# Side-chain replacements in a nanobody against a bacterial cytotoxin

The site on this cytotoxin, from an unclassified Candidatus Omnitrophota bacterium, mixes nonpolar side chains with histidines and other polar groups across helices, strands and loops. A nanobody must cover the greasy patches without burying polar atoms that lack a partner. All structures here are computer models, and every outcome is a prediction drawn from them, with nothing measured.

Target sequence: MVHYQVSIPPHVAAVLTHLPPAIKRDAKQALRILSTDPHAGDPLKKELVGLWKYRIRSFRIVYRIVAEPRMIRVMGVAPRSTIYDMVRAVIRQRET

Starting nanobody: QVQLVESGGGLVQPRGSLRLSCAASGFTLRGAVMSWYRQAPGKEREMVSTIFGDDAFKNYSDSVKGRFTISRDNAKNTVYLHMNSLKPEDTAVYYCNAISFTPAPWGQGTQVTVSS

The two are predicted to dock like this:
């Protein structure tokens, strides 16, 4: 069984703590699934190529799969309507 | 420059109502994860309510559920907290903040006092 470490940066951890209990539970379970099956989500396209998404009801987890070391880097967790703008903003801040 | 300014607090009788406002400048609220917090004397700051994205999903602490409503107006770049059925236990300084990669500075807050 291949296991990927899950990397959760502070701002994503803050979102997770603010989620309602049922959504928080589903998000934790999704991360467990991704740690053993990183390709369970769907790949993103266009300016977000290289990233993946995983659906939790109306929320999405956006993440990057890193092969060496084996890691899932969580880029964001948010409702479907806002997640991609949030992730774009995070990427731009890191690149400045 | 990112800035959040809370307003709308005051002295109110029990079972009264107030609407708090959180005006943002230096960034757009559209799509942001915004939260209200409160801090009573001698206590730690606690989450009251969070709005995820543009009216998509909202969360409330158990102590305010059913009494408080969070909302946003993207055109005015403002988040609101509608407080009903106020209790003396709701007495606190109320703050808003964004949950983002670079945390915004805390504002001065707005005092809510519910008389006994």
């Amino acid at each position: 069984m291949v296991h990927y470490q899950v990397s959760i940066p502070p701002h994503v951890a803050a979102v997770l703590t603010h989620l309602p209990p049922a959504i928080k539970r589903d998000a934790k379970q999704a991360l467990r699934i991704l740690s053993t099956d990183p390709h369970a989500g769907d790949p993103l396209k266009k300016e977000l190529v290289g990233l993946w998404k995983y659906r939790i009801r109306s929320f999405r987890i956006v993440y990057r799969i890193v092969a060496e070391p084996r890691m899932i880097r969580v880029m964001g967790v948010a409702p479907r309507s806002t997640i991609y703008d949030m992730v774009r903003a995070v990427i731009r801040q890191r690149e400045t | 420059q990112v800035q959040l300014v809370e307003s709308g607090g005051g002295l109110v009788q029990p079972r009264g109502s107030l609407r708090l406002s959180c005006a943002a400048s230096g960034f757009t609220l559209r799509g942001a994860v915004m939260s209200w917090y409160r801090q009573a004397p001698g206590k730690e700051r606690e989450m009251v309510s969070t709005i995820f994205g543009d009216d998509a999903f909202k969360n409330y602490s158990d102590s305010v559920k059913g009494r408080f409503t969070i909302s946003r107006d993207n055109a005015k770049n403002t988040v609101y907290l509608h407080m009903n059925s106020l209790k003396p236990e709701d007495t606190a300084v109320y703050y808003c903040n964004a949950i983002s990669f670079t945390p915004a500075p805390w504002g001065q807050g707005t005092q809510v006092t519910v008389s006994s």

Residues are numbered sequentially along each chain, with no antibody scheme. At the start, binder Y37 in the framework hydrogen-bonds to target H18. In CDR2, T50 rests against target H18, N59 bonds to that histidine's backbone, and F52 and F57 meet target F59. In CDR3, I99 and F101 lie against the target's helices. Every replacement is in the binder, and each mutant is built on and compared with the running best.

## 1. G31L, F101Y, T102L

G31 in CDR1 only grazes target T82. In CDR3, F101 lies against target H11, V90 and Q93, and T102 brushes Q93. The mutant ranks higher and becomes the running best.

L31 now packs against target D85 and L102 against Q93, while Y101 keeps the old ring's partners. Binder D54 also gains a hydrogen bond to target S81. The two leucines probably bury surface that the smaller residues left open, though their shares cannot be separated.

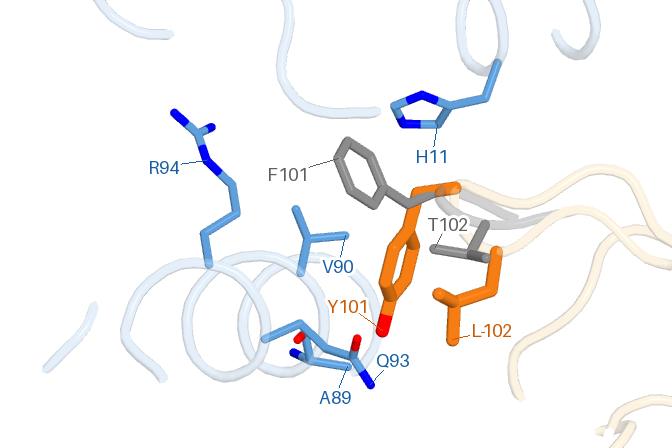
F101Y and T102L near target H11, V90 and Q93, with old side chains gray, new ones orange and target residues blue. These views use one predicted model apiece and draw its polar contacts as dashes; the discussion ignores those that don't recur across predictions.

## 2. T50S, F52H, I99L

T50 contacts target H18, F52 sits among target H18, L19, P20, F59 and P79, and I99 covers target A14, V15 and H18. Computed binding goes down sharply.

The model finds no reliable placement for the binder, so new contacts are unknown. All three replacements alter the surroundings of H18, and a polar imidazole plausibly suits the largely nonpolar pocket at position 52 less well than a phenyl ring.

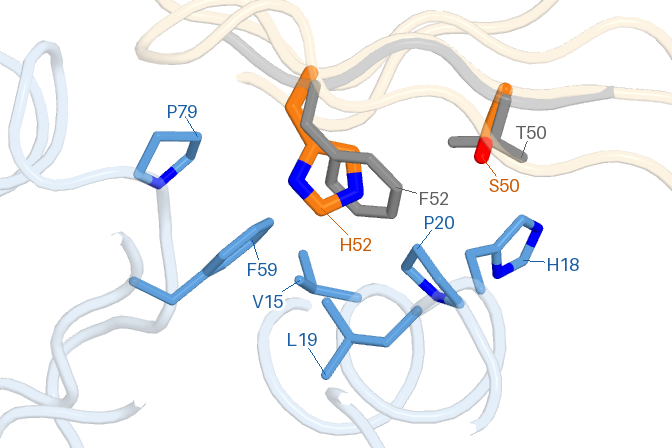
F52H and T50S overlaid on the earlier pose, near target H18, L19 and F59.

## 3. R30Q, D54S

R30 in CDR1 forms a salt bridge with target D85, and D54 in CDR2 hydrogen-bonds to target S81. The ranking is essentially unchanged, and the running best stands.

Q30 only skims target T82 and M86, and S54 skims S81 and T82. Both polar links disappear at no evident net cost, perhaps because water competes for them.

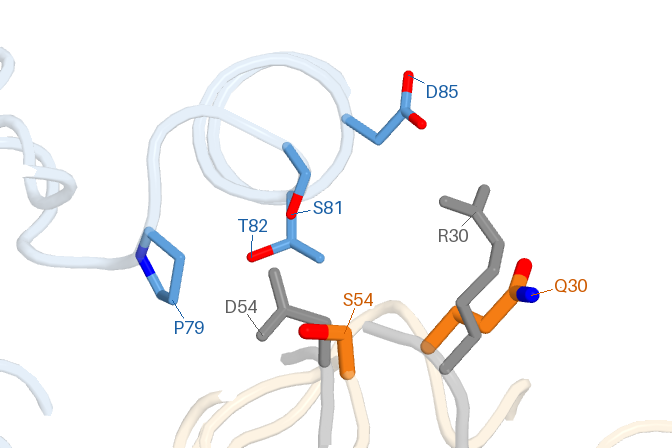
R30Q and D54S beside target S81, T82 and D85.

## 4. F52A, D54N, S100E

F52 fills the pocket between target L19 and F59, D54 bonds to target S81, and S100 in CDR3 grazes target H11. By the model, this mutant is far less likely to bind.

No dependable pose emerges. Alanine would leave most of the ring's space empty, a likely cause, although the two accompanying changes in charge may contribute.

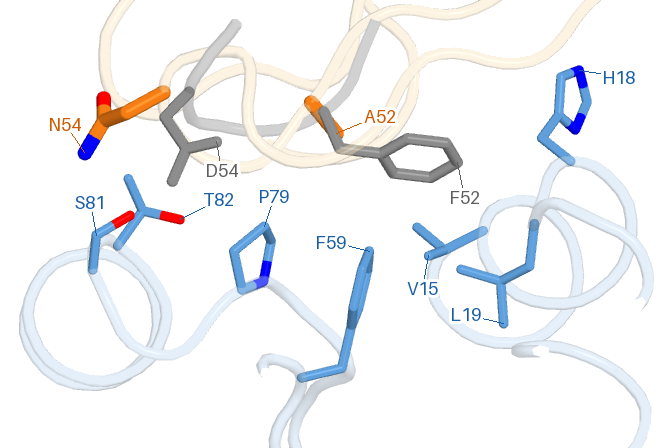
F52A and D54N overlaid on the earlier pose, near target L19, F59, P79 and S81.

## 5. S35T, L102P

S35 in CDR1 makes marginal contact with target H18, and L102 leans on target Q93. The pair is computed to be unfavorable.

T35 packs against H18, but P102 nearly loses Q93, and binder N59 no longer rests on target P20. The added methyl may nudge the binder out of position, or proline may constrain CDR3 awkwardly.

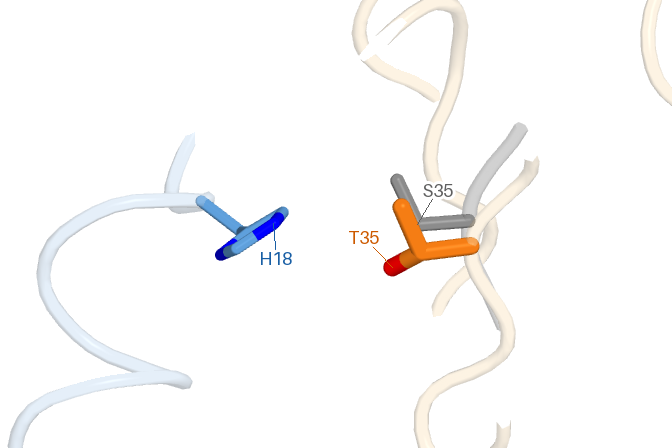
S35T next to target H18.

## 6. L29F, A104S

Neither L29 in CDR1 nor A104 in CDR3 has a lasting contact with the target. The mutant ranks higher, and both replacements are carried forward.

F29 and S104 also stay clear of the target, so contacts do not explain the gain. An effect on the shape of the binder's own loops is possible.

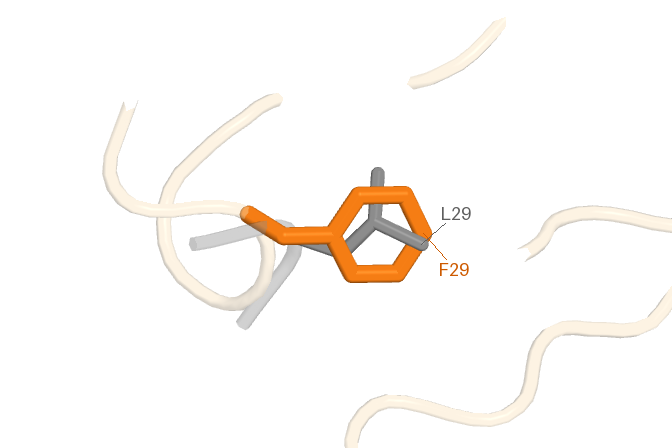
L29F, with no target residue close enough to draw.

## 7. G53A, L102I

G53 in CDR2 lies at the fringe of target T82, and in the current model L102 only brushes target Q93. Computed binding stays about level, and neither replacement is kept.

A53 packs against T82, while I102 remains at the fringe of Q93. Binder D54 gains contact with target P79 as binder F57 loses target S58, so the small changes may cancel.

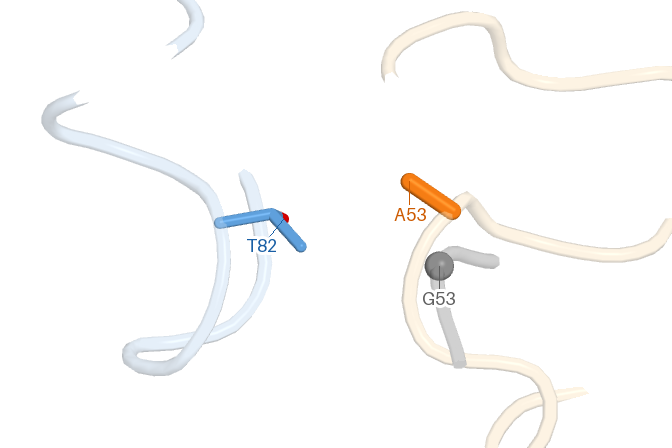
G53A beside target T82.

## 8. F52Y, Y101F

F52 contacts target H18, L19, P20, F59 and P79, while Y101 lies on target H11, A89, V90 and Q93. This exchange of one hydroxyl between two rings ranks far lower.

Y52 hydrogen-bonds to the backbone of target H18 and L19 but stops packing against H18 and P20, and F101 loses Q93. New hydrogen bonds evidently do not guarantee a gain. The hydroxyl may displace ring 52 from a close fit, although the reversal at 101 could share the cost.

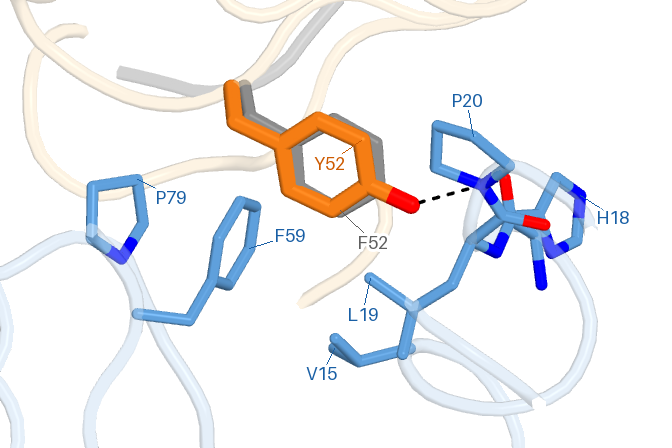
F52Y among target H18, L19, P20, F59 and P79.

## 9. V33K, S100P

V33 in CDR1 lightly touches target V15, and S100 lightly touches target H11. The combination is expected to hurt badly.

The binder has no well-defined position in the model. Lysine would bring a long, charged chain toward a nonpolar helix face, and proline could distort the backbone between binder I99 and Y101. Either might account for the drop.

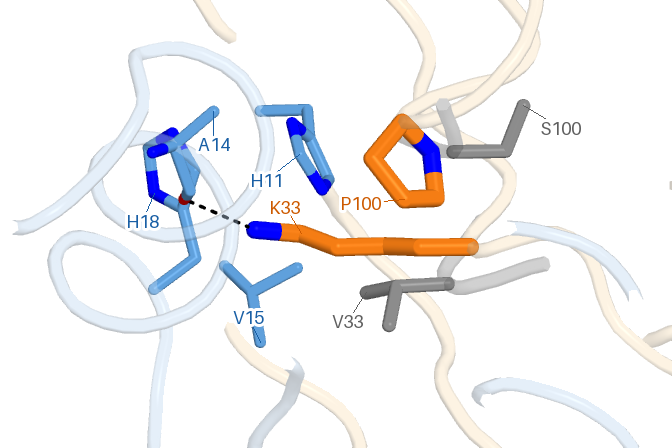
V33K and S100P near target H11, A14, V15 and H18.

## 10. L31F, F52Y, F57Y

L31 now spans target T82, D85 and M86. F52 occupies its pocket, and F57 lies on target S58, F59 and P79. Computed binding falls steeply.

The modeled docking is too uncertain to assign contacts. All three side chains grow, so crowding is plausible. The recurrence of F52Y in a large loss adds to the suspicion that its hydroxyl fits poorly.

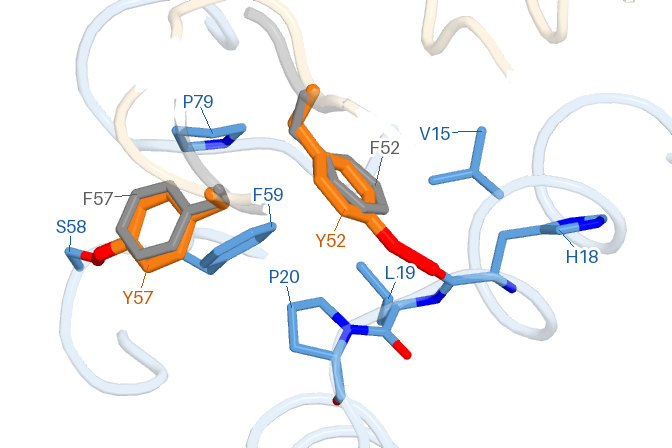
F52Y and F57Y near target L19, S58, F59 and P79.

## 11. S100T, P103G

In CDR3, S100 grazes target H11 and P103 makes no persistent target contact. The change is computed to be favorable, giving a new running best.

T100 still only grazes H11 and G103 stays off the target, but binder I99 extends its packing to H11. Removing the proline or adding a branched side chain may let the loop settle closer to the helix.

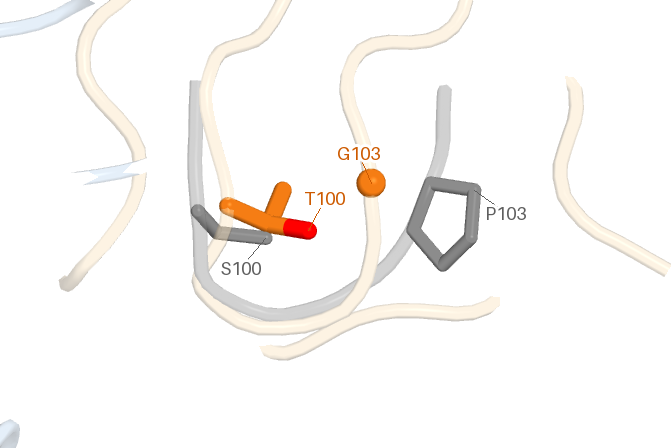
S100T and P103G, with no target residue near enough to draw.

## 12. L31R, S35N, F52L

L31 rests on target T82, D85 and M86, S35 borders target H18, and F52 sits between target L19 and F59. The mutant is much less likely to bind, by the model.

No convincing complex forms, so there is no evidence that R31 pairs with D85. Leucine at 52 is nonpolar but lacks the ring's broad, flat face, and the larger N35 may crowd H18.

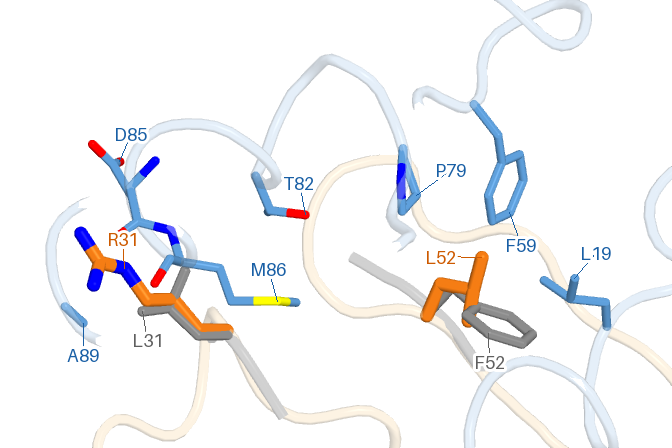
F52L and L31R overlaid on the earlier pose, near target L19, F59, D85 and M86.

## 13. T50V, F52L, Y101W

T50 and F52 both contact target H18, and Y101 covers target H11, A89, V90 and Q93. The mutant ranks far below the running best.

Its placement is unresolved. F52L has now accompanied large losses with two different sets of partners, suggesting that hydrophobicity alone is insufficient there. The missing hydroxyl at 50 and the bulkier ring at 101 may also matter.

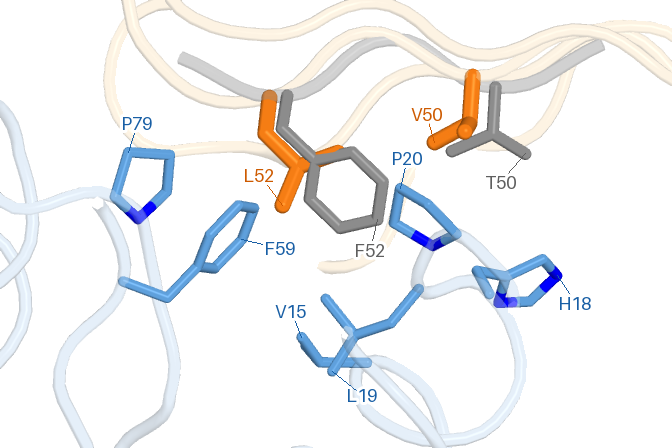
F52L and T50V near target V15, H18, L19 and F59.

## 14. F52E, F57Q

The two CDR2 rings share target F59 and P79, with F52 also reaching target H18, L19 and P20, and F57 reaching target S58. Replacing both is computed to be strongly unfavorable.

The model settles on no trustworthy pose. Both aromatic contacts are removed, and placing a carboxylate in the nonpolar pocket would probably carry a high cost in lost hydration.

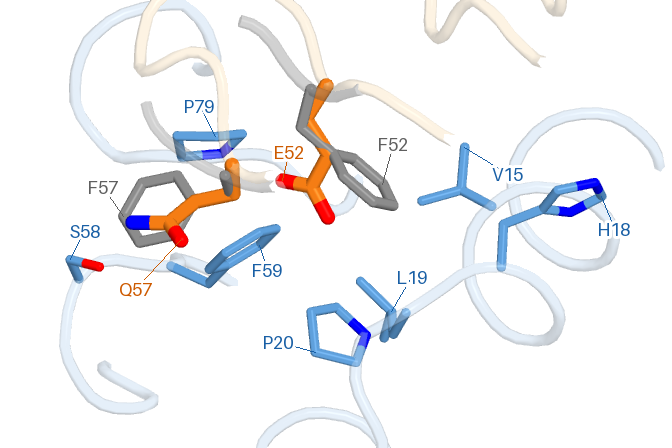
F52E and F57Q overlaid on the earlier pose, near target L19, S58, F59 and P79.

## 15. L31S, I99W, L102E

L31 contacts target T82, D85 and M86, I99 fits against target H11, A14, V15 and H18, and L102 packs against target Q93. Computed binding drops by a wide margin.

The binder cannot be placed with confidence. Tryptophan may be too large for the helix surface under I99, while the other two replacements remove the leucines introduced in mutant 1.

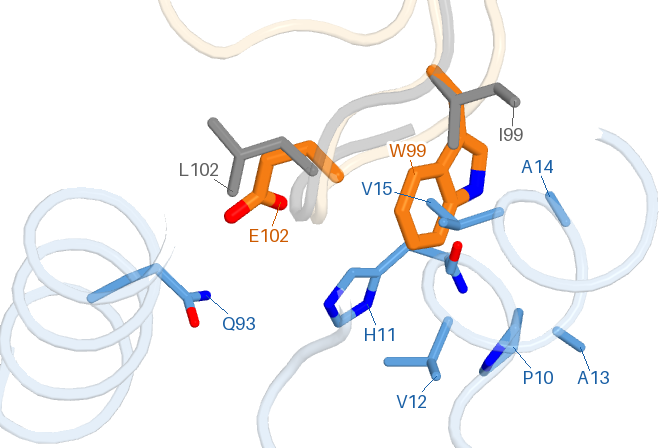
I99W and L102E overlaid on the earlier pose, near target H11, A14, V15 and Q93.

## 16. D54G, F57N

D54 now only brushes target S81 and T82, and F57 lies across target S58, F59 and P79. The pair is expected to help, and the mutant becomes the running best.

N57 hydrogen-bonds to S58 while still packing against F59 and P79, and G54 has no stable contact. An amide seems to suit this partly polar spot. Glycine may also ease the CDR2 turn and remove a little-used charge, so the credit remains shared.

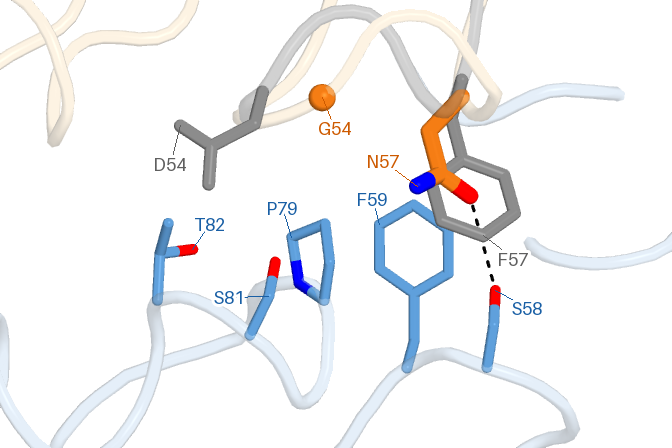
F57N and D54G near target S58, F59, P79 and S81.

## 17. N57L, Y101W, L102M

N57 bonds to target S58 and contacts target F59 and P79. Y101 covers target H11, A89, V90 and Q93, and L102 also meets Q93. The mutant ranks lower.

L57 gives up the hydrogen bond and shifts to target P20, I23 and F59. Binder F52 loses target P20, and binder N59 loses a hydrogen bond to the backbone of target L19. W101 keeps the same partners, but M102 leaves Q93. Leucine at 57 may disturb its neighbors, though the CDR3 changes could contribute.

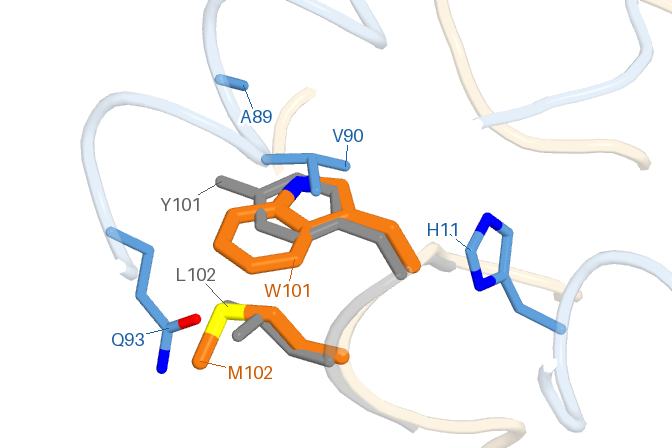
Y101W and L102M near target H11, A89, V90 and Q93.

## 18. L31I, G53Q, T100V

L31 lies on target T82, D85 and M86, G53 skirts target P79 and T82, and T100 skirts target H11. By the model, binding becomes far less likely.

No credible pose remains. Position 53 accepts alanine in mutant 7 but may lack room for glutamine. Altered branching at 31 and the lost hydroxyl at 100 are other candidates.

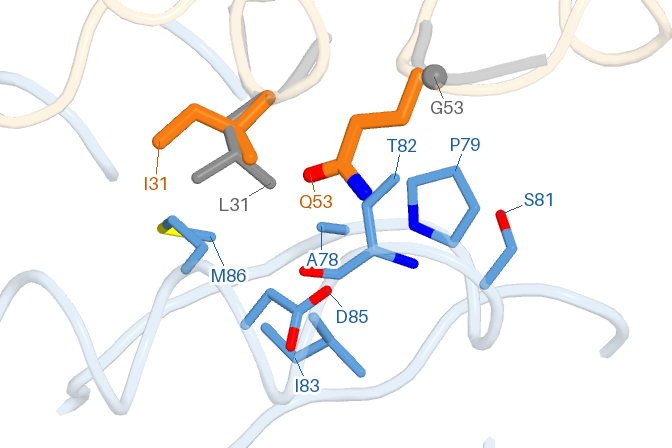
L31I and G53Q overlaid on the earlier pose, near target P79, T82, D85 and M86.

## The best design and what the site favors

Mutant 16 is the best overall, ranking far above the start with a confidently predicted interface. It carries L29F, G31L, D54G, F57N, S100T, F101Y, T102L, P103G and A104S.

Final nanobody: QVQLVESGGGLVQPRGSLRLSCAASGFTFRLAVMSWYRQAPGKEREMVSTIFGGDANKNYSDSVKGRFTISRDNAKNTVYLHMNSLKPEDTAVYYCNAITYLGSPWGQGTQVTVSS

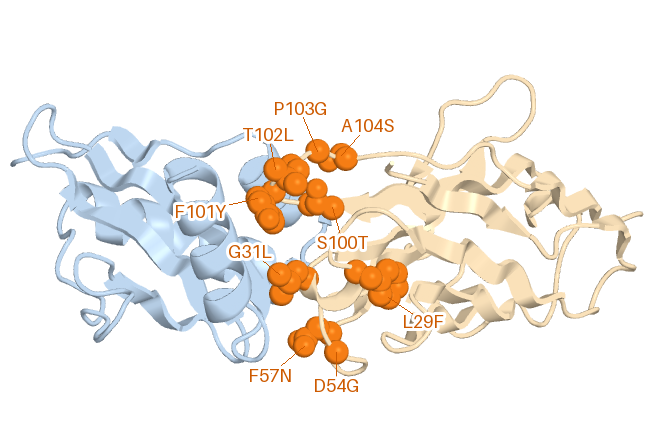
The final complex, with the target pale blue, the binder pale orange and side chains that differ from the start as orange spheres.

The predictions favor phenylalanine at binder position 52, against target H18, L19, P20, F59 and P79. Every mutant that replaces it ranks far lower, although none changes it alone. Target H18 is further held by binder T50 and I99 and by hydrogen bonds from Y37 and N59.

Along the target's helices, the favored binder has medium-sized aliphatic side chains at 31, 99 and 102, and a tyrosine at 101 over target H11, A89, V90 and Q93. Position 57 appears to suit a small amide that bonds to target S58. The salt bridge from binder R30 to target D85 remains in the final design but seems dispensable, and changes with little or no direct contact can also improve the ranking.

The predictions argue against shrinking, hydroxylating or charging the ring at 52, adding charge at 33, placing bulky side chains at 53 or 99, and putting proline at 100 or 102. Each of these cautions is an inference from mutants with several replacements.